The target is a histidine kinase/HSP90-like ATPase domain-containing protein from Actinomycetota.

Target sequence, possibly one domain of the protein: MENSDQVQLILPPSPTYEKVAQTTIAHLGIRSGFSLKEIEDLRSVMKETTNLFLSTRQWDNPLHLNYQFSQRKMQVTVASQTTVPLEIEEDTFEAFQTLILPLVSDFVFNKEKAWVVFEITTEDEKTS

Starting binder sequence: SKKEKKIKKLEKYVLDLEKEAEKLEKLFEKAVGKKFKPRPKIQVKFKKNGKESEEKFKSPLKYFKVLDERFGKGSKITKILRIKVEN

Predicted starting complex, target first:
């Protein structure tokens, strides 16, 4: 997203700071013109995504988050610096996908490099 | 393939973001002017209207206050969420 505002966070990998990430996406969602329902969806996606990273026992690595946003567009990157692939059980990942894929416009997961990028874009056109 | 090209662009984008995160960590270490363990709980870089600023916070409440100042006051919902973070 060119010409967009950006917030880049580096957080300790703990449940306390997961809530910081969630509150941030809700706040920026309001700023970006998303509806209340869309903001709750954004927060849920953030929650499930950070939980996925915390469940992999990638201890000691901070979470790197990037929120890139503009009018009705939000792209979020969640990453952890690790030299080993994320170990995620298949059932856990499938449950995660079931929860979040209906809520996002796009989702890309790189297990080997330990990052997720998701995007929510809504196109509300005025009736003319 | 079209999907492979999109994934390759995202890989470069994420790599660039990680380099910026590393620079941000180094910038805070240099700004304090000595080798002590940097233990800010929250490190943030704001980019708004092409203007950048870097800040660190020991508490989520102070971070949220600056977030309000930079991007507008939160709704009642975001204020409730912030209380839960502190408690």

All structures and binding outcomes here are computed predictions, and none has been measured in an experiment.

Leu67Ser, in the binder's second helix, makes binding less likely by the model. Neither the starting design nor this variant has a reliable placement on the target, so their contacts cannot be compared. Trading leucine for a small polar side chain may remove useful hydrophobic surface.

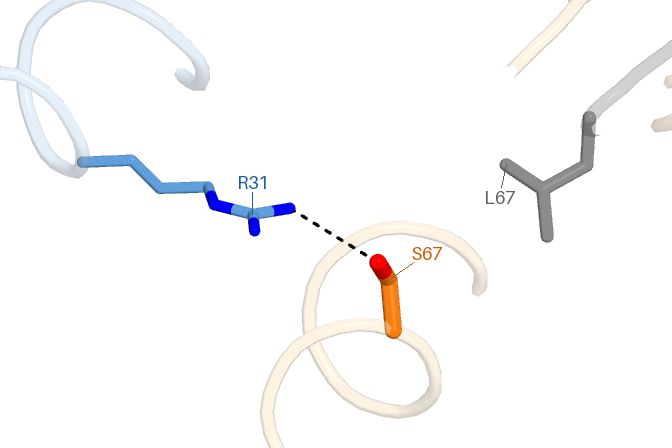
Leu67Ser near target Arg31, with the old binder laid onto the new pose, the old side chain in gray, the new one in orange and the target in blue. Only one of the repeated predictions is pictured each time, with dashes for its possible hydrogen bonds; the text counts only contacts that most of the models share.

Tyr63Phe, on the same helix, leaves the modelled likelihood of binding about the same, and the starting design remains the running best. The mutation keeps the aromatic ring and removes only the hydroxyl. That group seems to matter little at this stage, though the pose is uncertain with either residue.

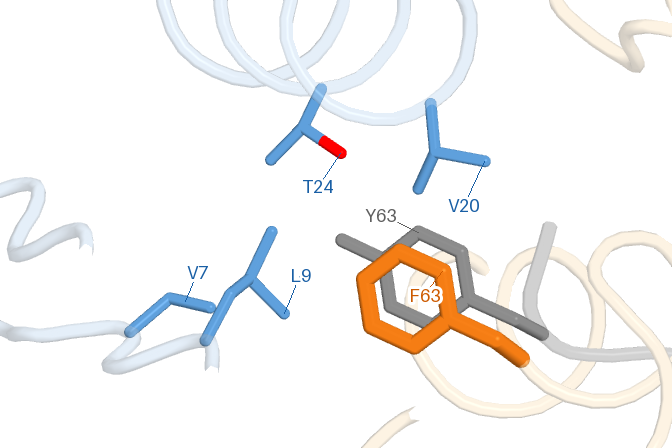
Tyr63Phe with target Val7, Leu9, Val20 and Thr24.

With Tyr63Arg, the design is less likely to bind, according to the model. Again there are no trustworthy contacts to read. Since phenylalanine is tolerated and arginine is not, the position may prefer an uncharged ring to a long, positively charged side chain.

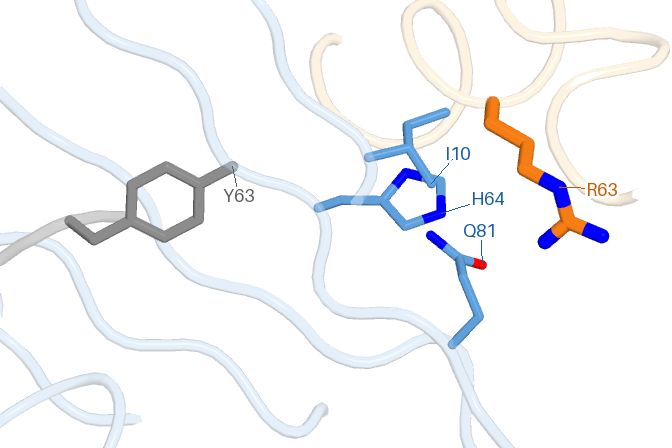
Tyr63Arg with target Ile10, His64 and Gln81, the old binder laid onto the new pose.

Leu67Trp lowers the predicted chance of binding, and the placement stays unresolved. Tryptophan is hydrophobic but much bulkier than leucine. Taken with the serine variant, this suggests that both size and nonpolar character matter at this point on the second helix.

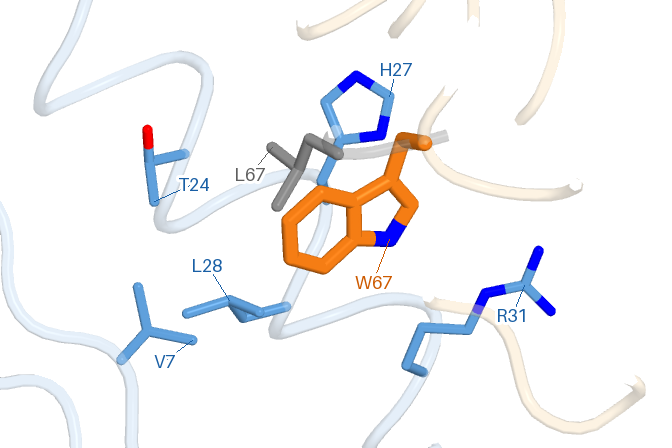
Leu67Trp with target Val7, Thr24, His27, Leu28 and Arg31.

Ile42Ala, in the binder's first strand, is less likely to bind than the starting design, by the model. No dependable pose explains why. Alanine offers less packing surface and favors a strand less than the branched isoleucine does, and either difference could contribute.

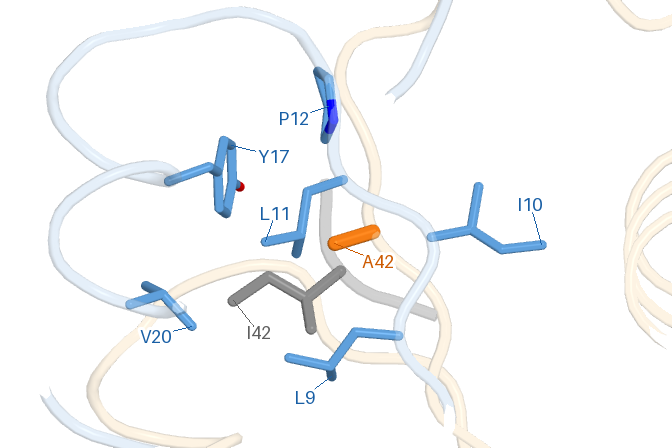
Ile42Ala with target Leu9, Ile10, Leu11, Pro12, Tyr17 and Val20.

Lys84Arg, in a loop near the binder's C-terminus, is predicted to be more likely to bind and becomes the running best. The complex now has a credible pose, in which Arg84 just grazes target Lys19. Arginine keeps the positive charge and spreads it over a broader group, but so faint a contact with another positive residue does not explain the gain. The mutation is carried forward.

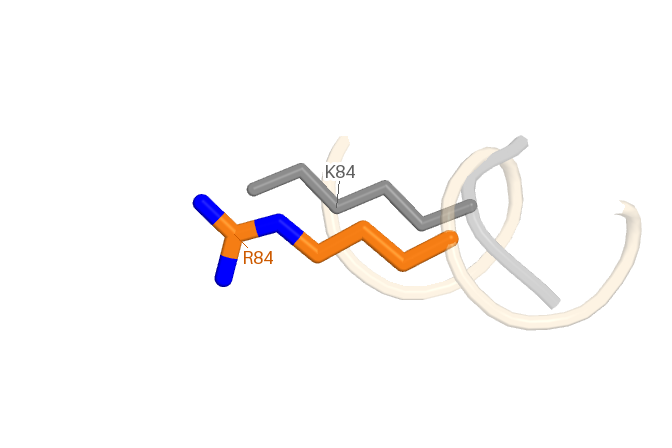
Lys84Arg, with no target residue near enough to be drawn.

Tyr63Asp leaves the design far less likely to bind in the model. In the running best, Tyr63 lies against target Leu9 and Val20 and hydrogen-bonds to target Thr24, whereas the variant has no reliable pose. A short, charged aspartate is probably a poor partner for that nonpolar patch. This reading also fits the earlier tolerance of phenylalanine and the setback with arginine.

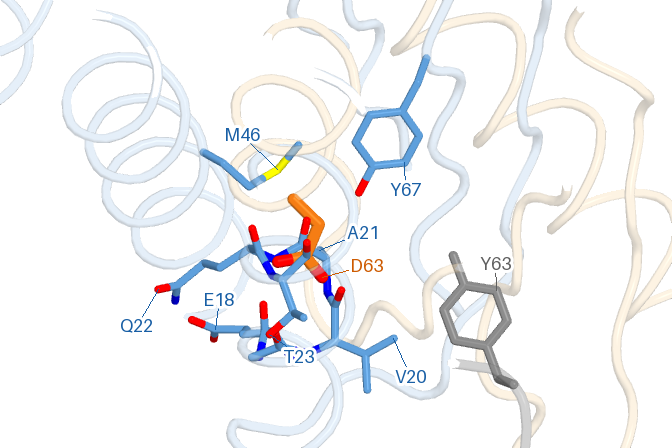
Tyr63Asp laid onto the earlier design's pose, with target residues including Lys19, Val20 and Thr23.

For Gly74Leu, in the loop after the binder's second helix, the model finds binding much less likely. Gly74 only brushes target His27 and Ile30, and with leucine the placement becomes uncertain. The loop may need a backbone shape that glycine adopts easily, or it may lack room for a side chain.

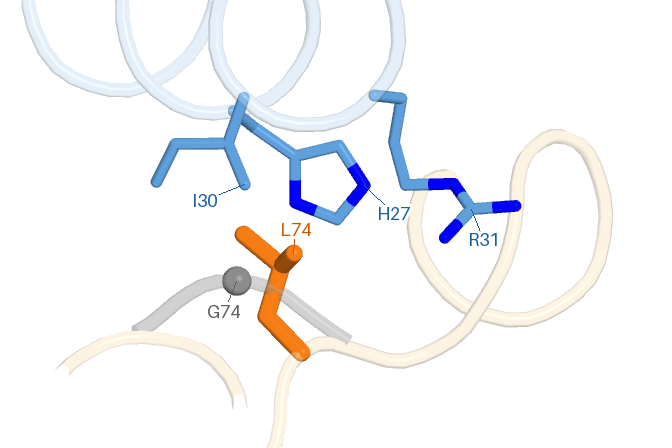
Gly74Leu with target His27, Ile30 and Arg31.

Ser75Asp, next along that loop, sharply reduces the computed likelihood of binding. The serine has only a glancing contact with target Ile30, and the variant cannot be placed with confidence. A charge beside isoleucine could be unfavorable, but the old contact is too slight to account for so large a drop.

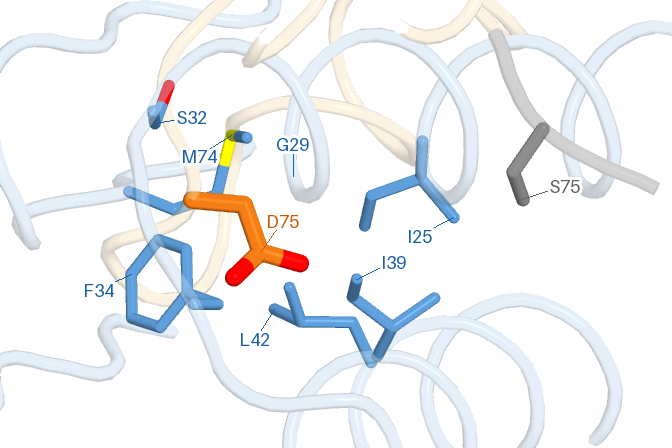
Ser75Asp laid onto the earlier design's pose, with target residues including Gly29, Ser32, Phe34 and Ile39.

Phe46Leu, in the binder's first strand, is far less likely to bind by the model. The phenylalanine rests on target Val7, and the pose loses definition once it is replaced. Leucine is also hydrophobic, so the reach or flat shape of the ring may be what counts, either against the target or within the binder's own fold.

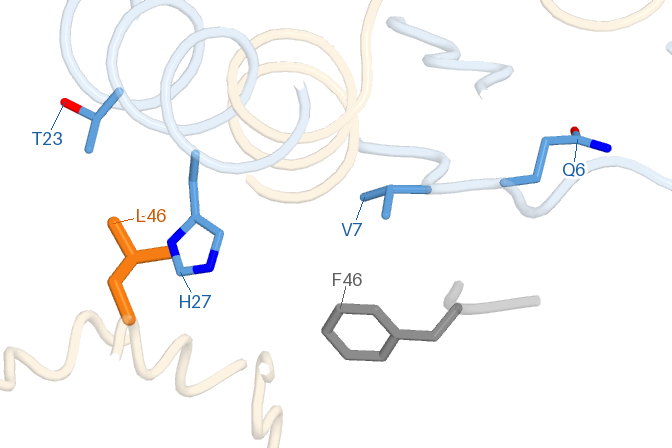
Phe46Leu laid onto the earlier design's pose, with target Gln6, Val7, Thr23 and His27.

With Thr78Ser in the binder's third helix, binding is predicted to be much less likely. Thr78 nestles against target Ala26 and His27, while the serine variant has no settled placement. Serine retains the hydroxyl and lacks only a methyl group, which suggests that the small nonpolar branch helps support this pose.

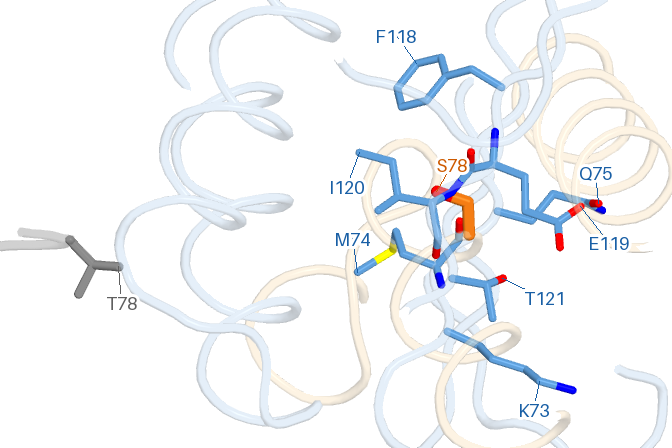
Thr78Ser laid onto the earlier design's pose, with target residues including Met74, Phe118 and Ile120.

Ser75Trp makes the design far less likely to bind, as the model sees it. The serine's light touch on target Ile30 gives way to an unresolved complex. Since a large aromatic residue and a small acidic one both fare badly here, the loop may depend on a compact, neutral side chain to keep its shape.

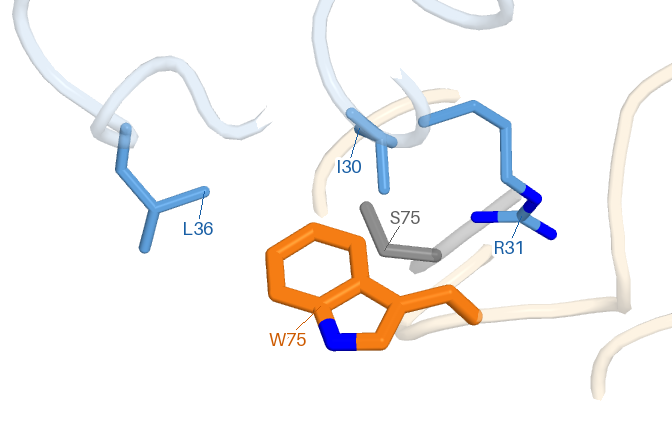
Ser75Trp with target Ile30, Arg31 and Leu36.

Gly72Gln, at the end of the binder's second helix, cuts the modelled chance of binding steeply. Gly72 hydrogen-bonds through its backbone to target His27, and no dependable pose remains with glutamine. Glycine often ends a helix in a conformation that other residues find strained, so the mutation may disturb the geometry behind that bond.

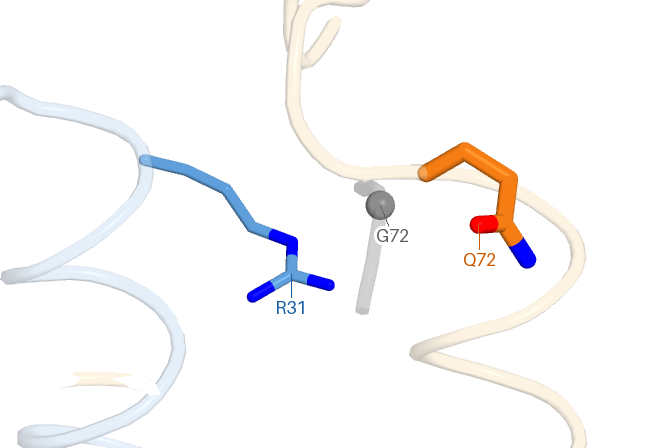
Gly72Gln with target Arg31.

Phe71Asn, one residue earlier, is much less likely to bind according to the model. The binder's phenylalanine sits among target Asp5, Val7, Leu28 and Phe69, and its backbone hydrogen-bonds to target Arg31. The variant's position on the target is uncertain. Asparagine is probably too small and polar to fill this largely hydrophobic site between the target's strands and helix.

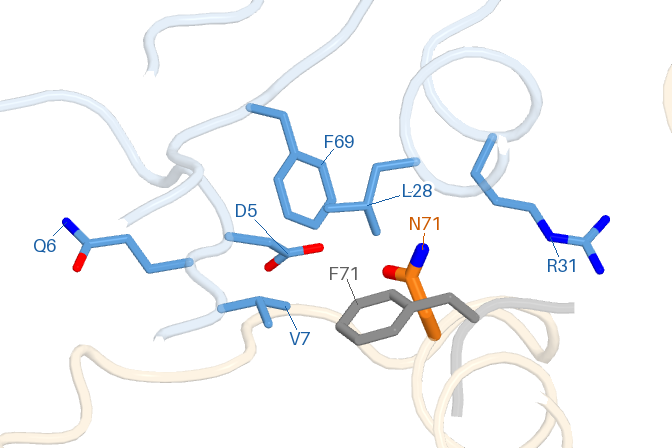
Phe71Asn with target Asp5, Gln6, Val7, Leu28, Arg31 and Phe69.

Ala21Pro, in the binder's first helix, makes binding more likely by the model and joins Lys84Arg in the running best. Ala21 lies against target His64, but with proline the pose shifts and the residue meets target Lys19 and Val20. Elsewhere on the helix, binder Leu10 gains packing against target Ile30 and Leu36, and binder Tyr13 gains a hydrogen bond to target Arg43. Proline usually bends or disrupts a helix because it lacks the backbone amide hydrogen. Here it may help the first helix settle along the target, so the benefit could owe as much to the new pose as to the proline's own contacts.

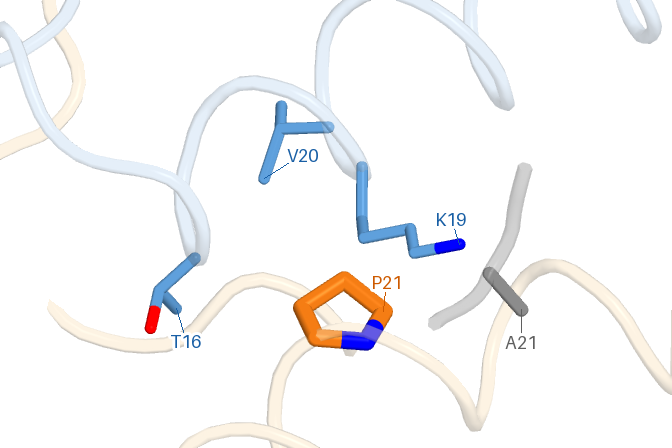
Ala21Pro with target Thr16, Lys19 and Val20, the old binder laid onto the new pose.

Phe28Leu, farther along the first helix, raises the predicted likelihood of binding and is kept in the running best. Phenylalanine packs against target Pro15, whereas leucine only skims target Thr16. Meanwhile binder Glu18 gains contact with target Thr23, and binder Pro40 loses a backbone hydrogen bond to target Tyr17. The smaller side chain may let the helix sit more comfortably, though this mix of gains and losses offers no clear explanation.

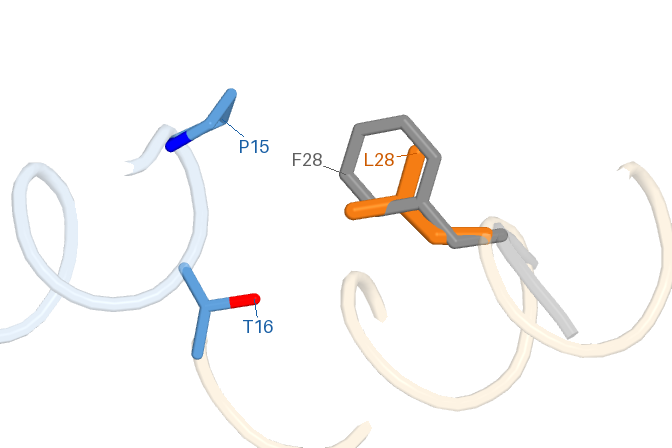
Phe28Leu with target Pro15 and Thr16.

Lys45Ile, in the binder's first strand, is less likely to bind than the running best, by the model. Both residues lie against target Gln8 and share a backbone-to-backbone hydrogen bond with it, so the contacts do not explain the decline. Lysine may simply suit a partly exposed position beside a polar glutamine better.

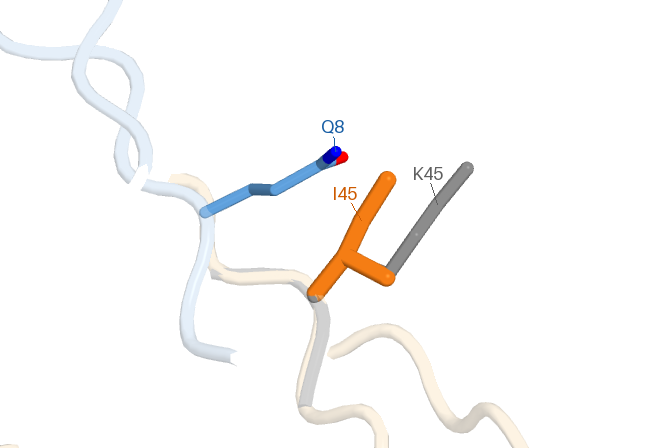
Lys45Ile with target Gln8.

For Val44Asn, in the same strand, the computed chance of binding falls a long way. Valine packs against target Leu9, and with asparagine the complex is no longer well defined. A polar amide matches leucine poorly and is less inclined to form a strand, so the neighboring backbone pairing may suffer too.

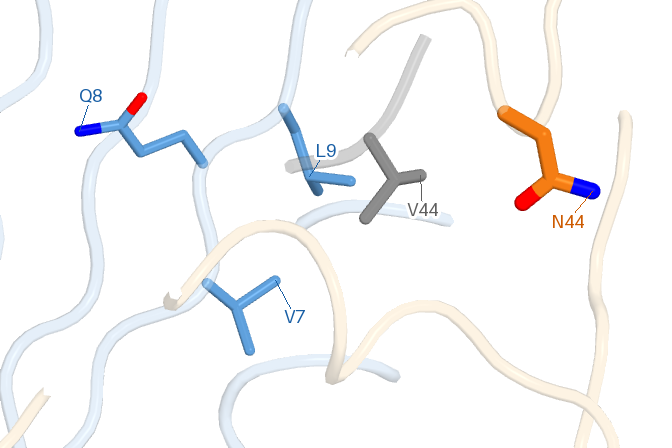
Val44Asn laid onto the earlier design's pose, with target Val7, Gln8 and Leu9.

Phe64Asn, in the binder's second helix, gives a variant that the model considers far less likely to bind. The ring covers target Val20 and Thr23 in the running best, while the variant lacks a reliable placement. As at binder position 71, the likely cost is the exchange of a broad nonpolar surface for a small polar group.

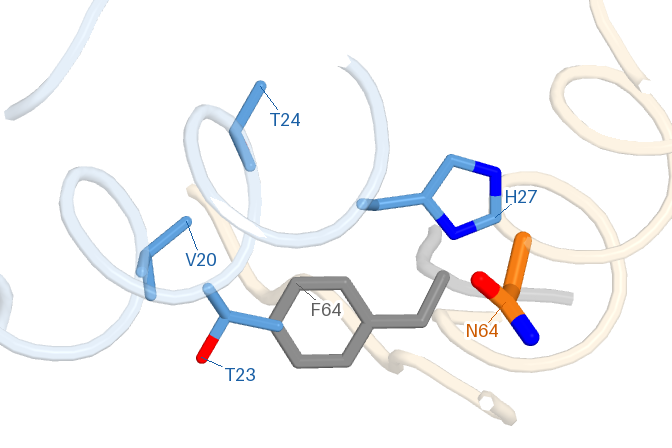
Phe64Asn with target Val20, Thr23, Thr24 and His27.

The best design overall is Ala21Pro + Phe28Leu + Lys84Arg. By the model, it is far more likely to bind than the starting design, and its interface is predicted with confidence.

Final binder sequence: SKKEKKIKKLEKYVLDLEKEPEKLEKLLEKAVGKKFKPRPKIQVKFKKNGKESEEKFKSPLKYFKVLDERFGKGSKITKILRIRVEN

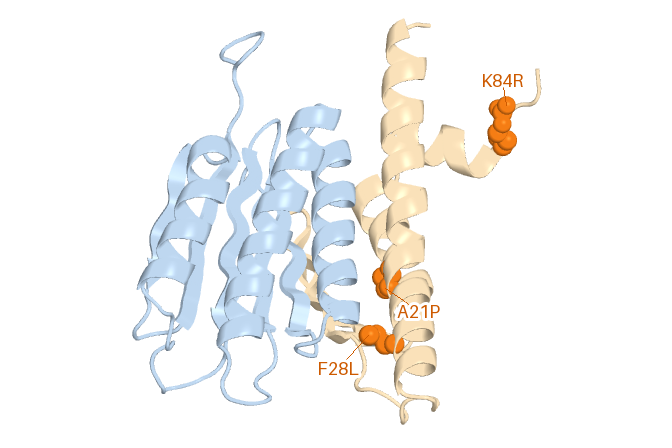
The whole final complex, with the target in pale blue, the binder in pale orange and the side chains of Ala21Pro + Phe28Leu + Lys84Arg as orange spheres.

The predictions favor a binder that pairs with the target's N-terminal strand and covers the neighboring helical surface with mostly nonpolar side chains. Binder Gln43, Lys45 and Lys47 pair through their backbones with target Ile10, Gln8 and Gln6, respectively. Branched hydrophobic residues appear to support this pairing, with binder Ile42 against target Leu11, Tyr17 and Val20, and binder Val44 against target Leu9. At binder position 45, lysine is preferred to isoleucine.

On the binder's second helix, the model favors aromatic rings at 63, 64 and 71 and a medium-sized hydrophobic residue at 67. Tyr63 and Phe64 both lie on target Val20, Leu67 meets target Thr24 and His27, and Phe71 occupies the site around target Val7, Leu28 and Phe69.

On the binder's first helix, the favored combination is proline at 21, against target Lys19 and Val20, and leucine at 28. Binder Leu10 and Val14 add nonpolar cover around target Ile30, while binder Tyr13 and Glu18 hydrogen-bond to target Arg43 and His27, respectively, though no variant tests these residues. Arginine is favored over lysine at binder position 84 without a clear interface role.

The predictions argue against charge at binder position 63, small polar residues at 44, 64, 67 or 71, alanine at 42 and tryptophan at 67. They also favor keeping binder Phe46, Gly72, Gly74, Ser75 and Thr78. These are tested only before the pose shifts and are not among the main final contacts, but every replacement tried there, even a conservative one, makes binding far less likely by the model.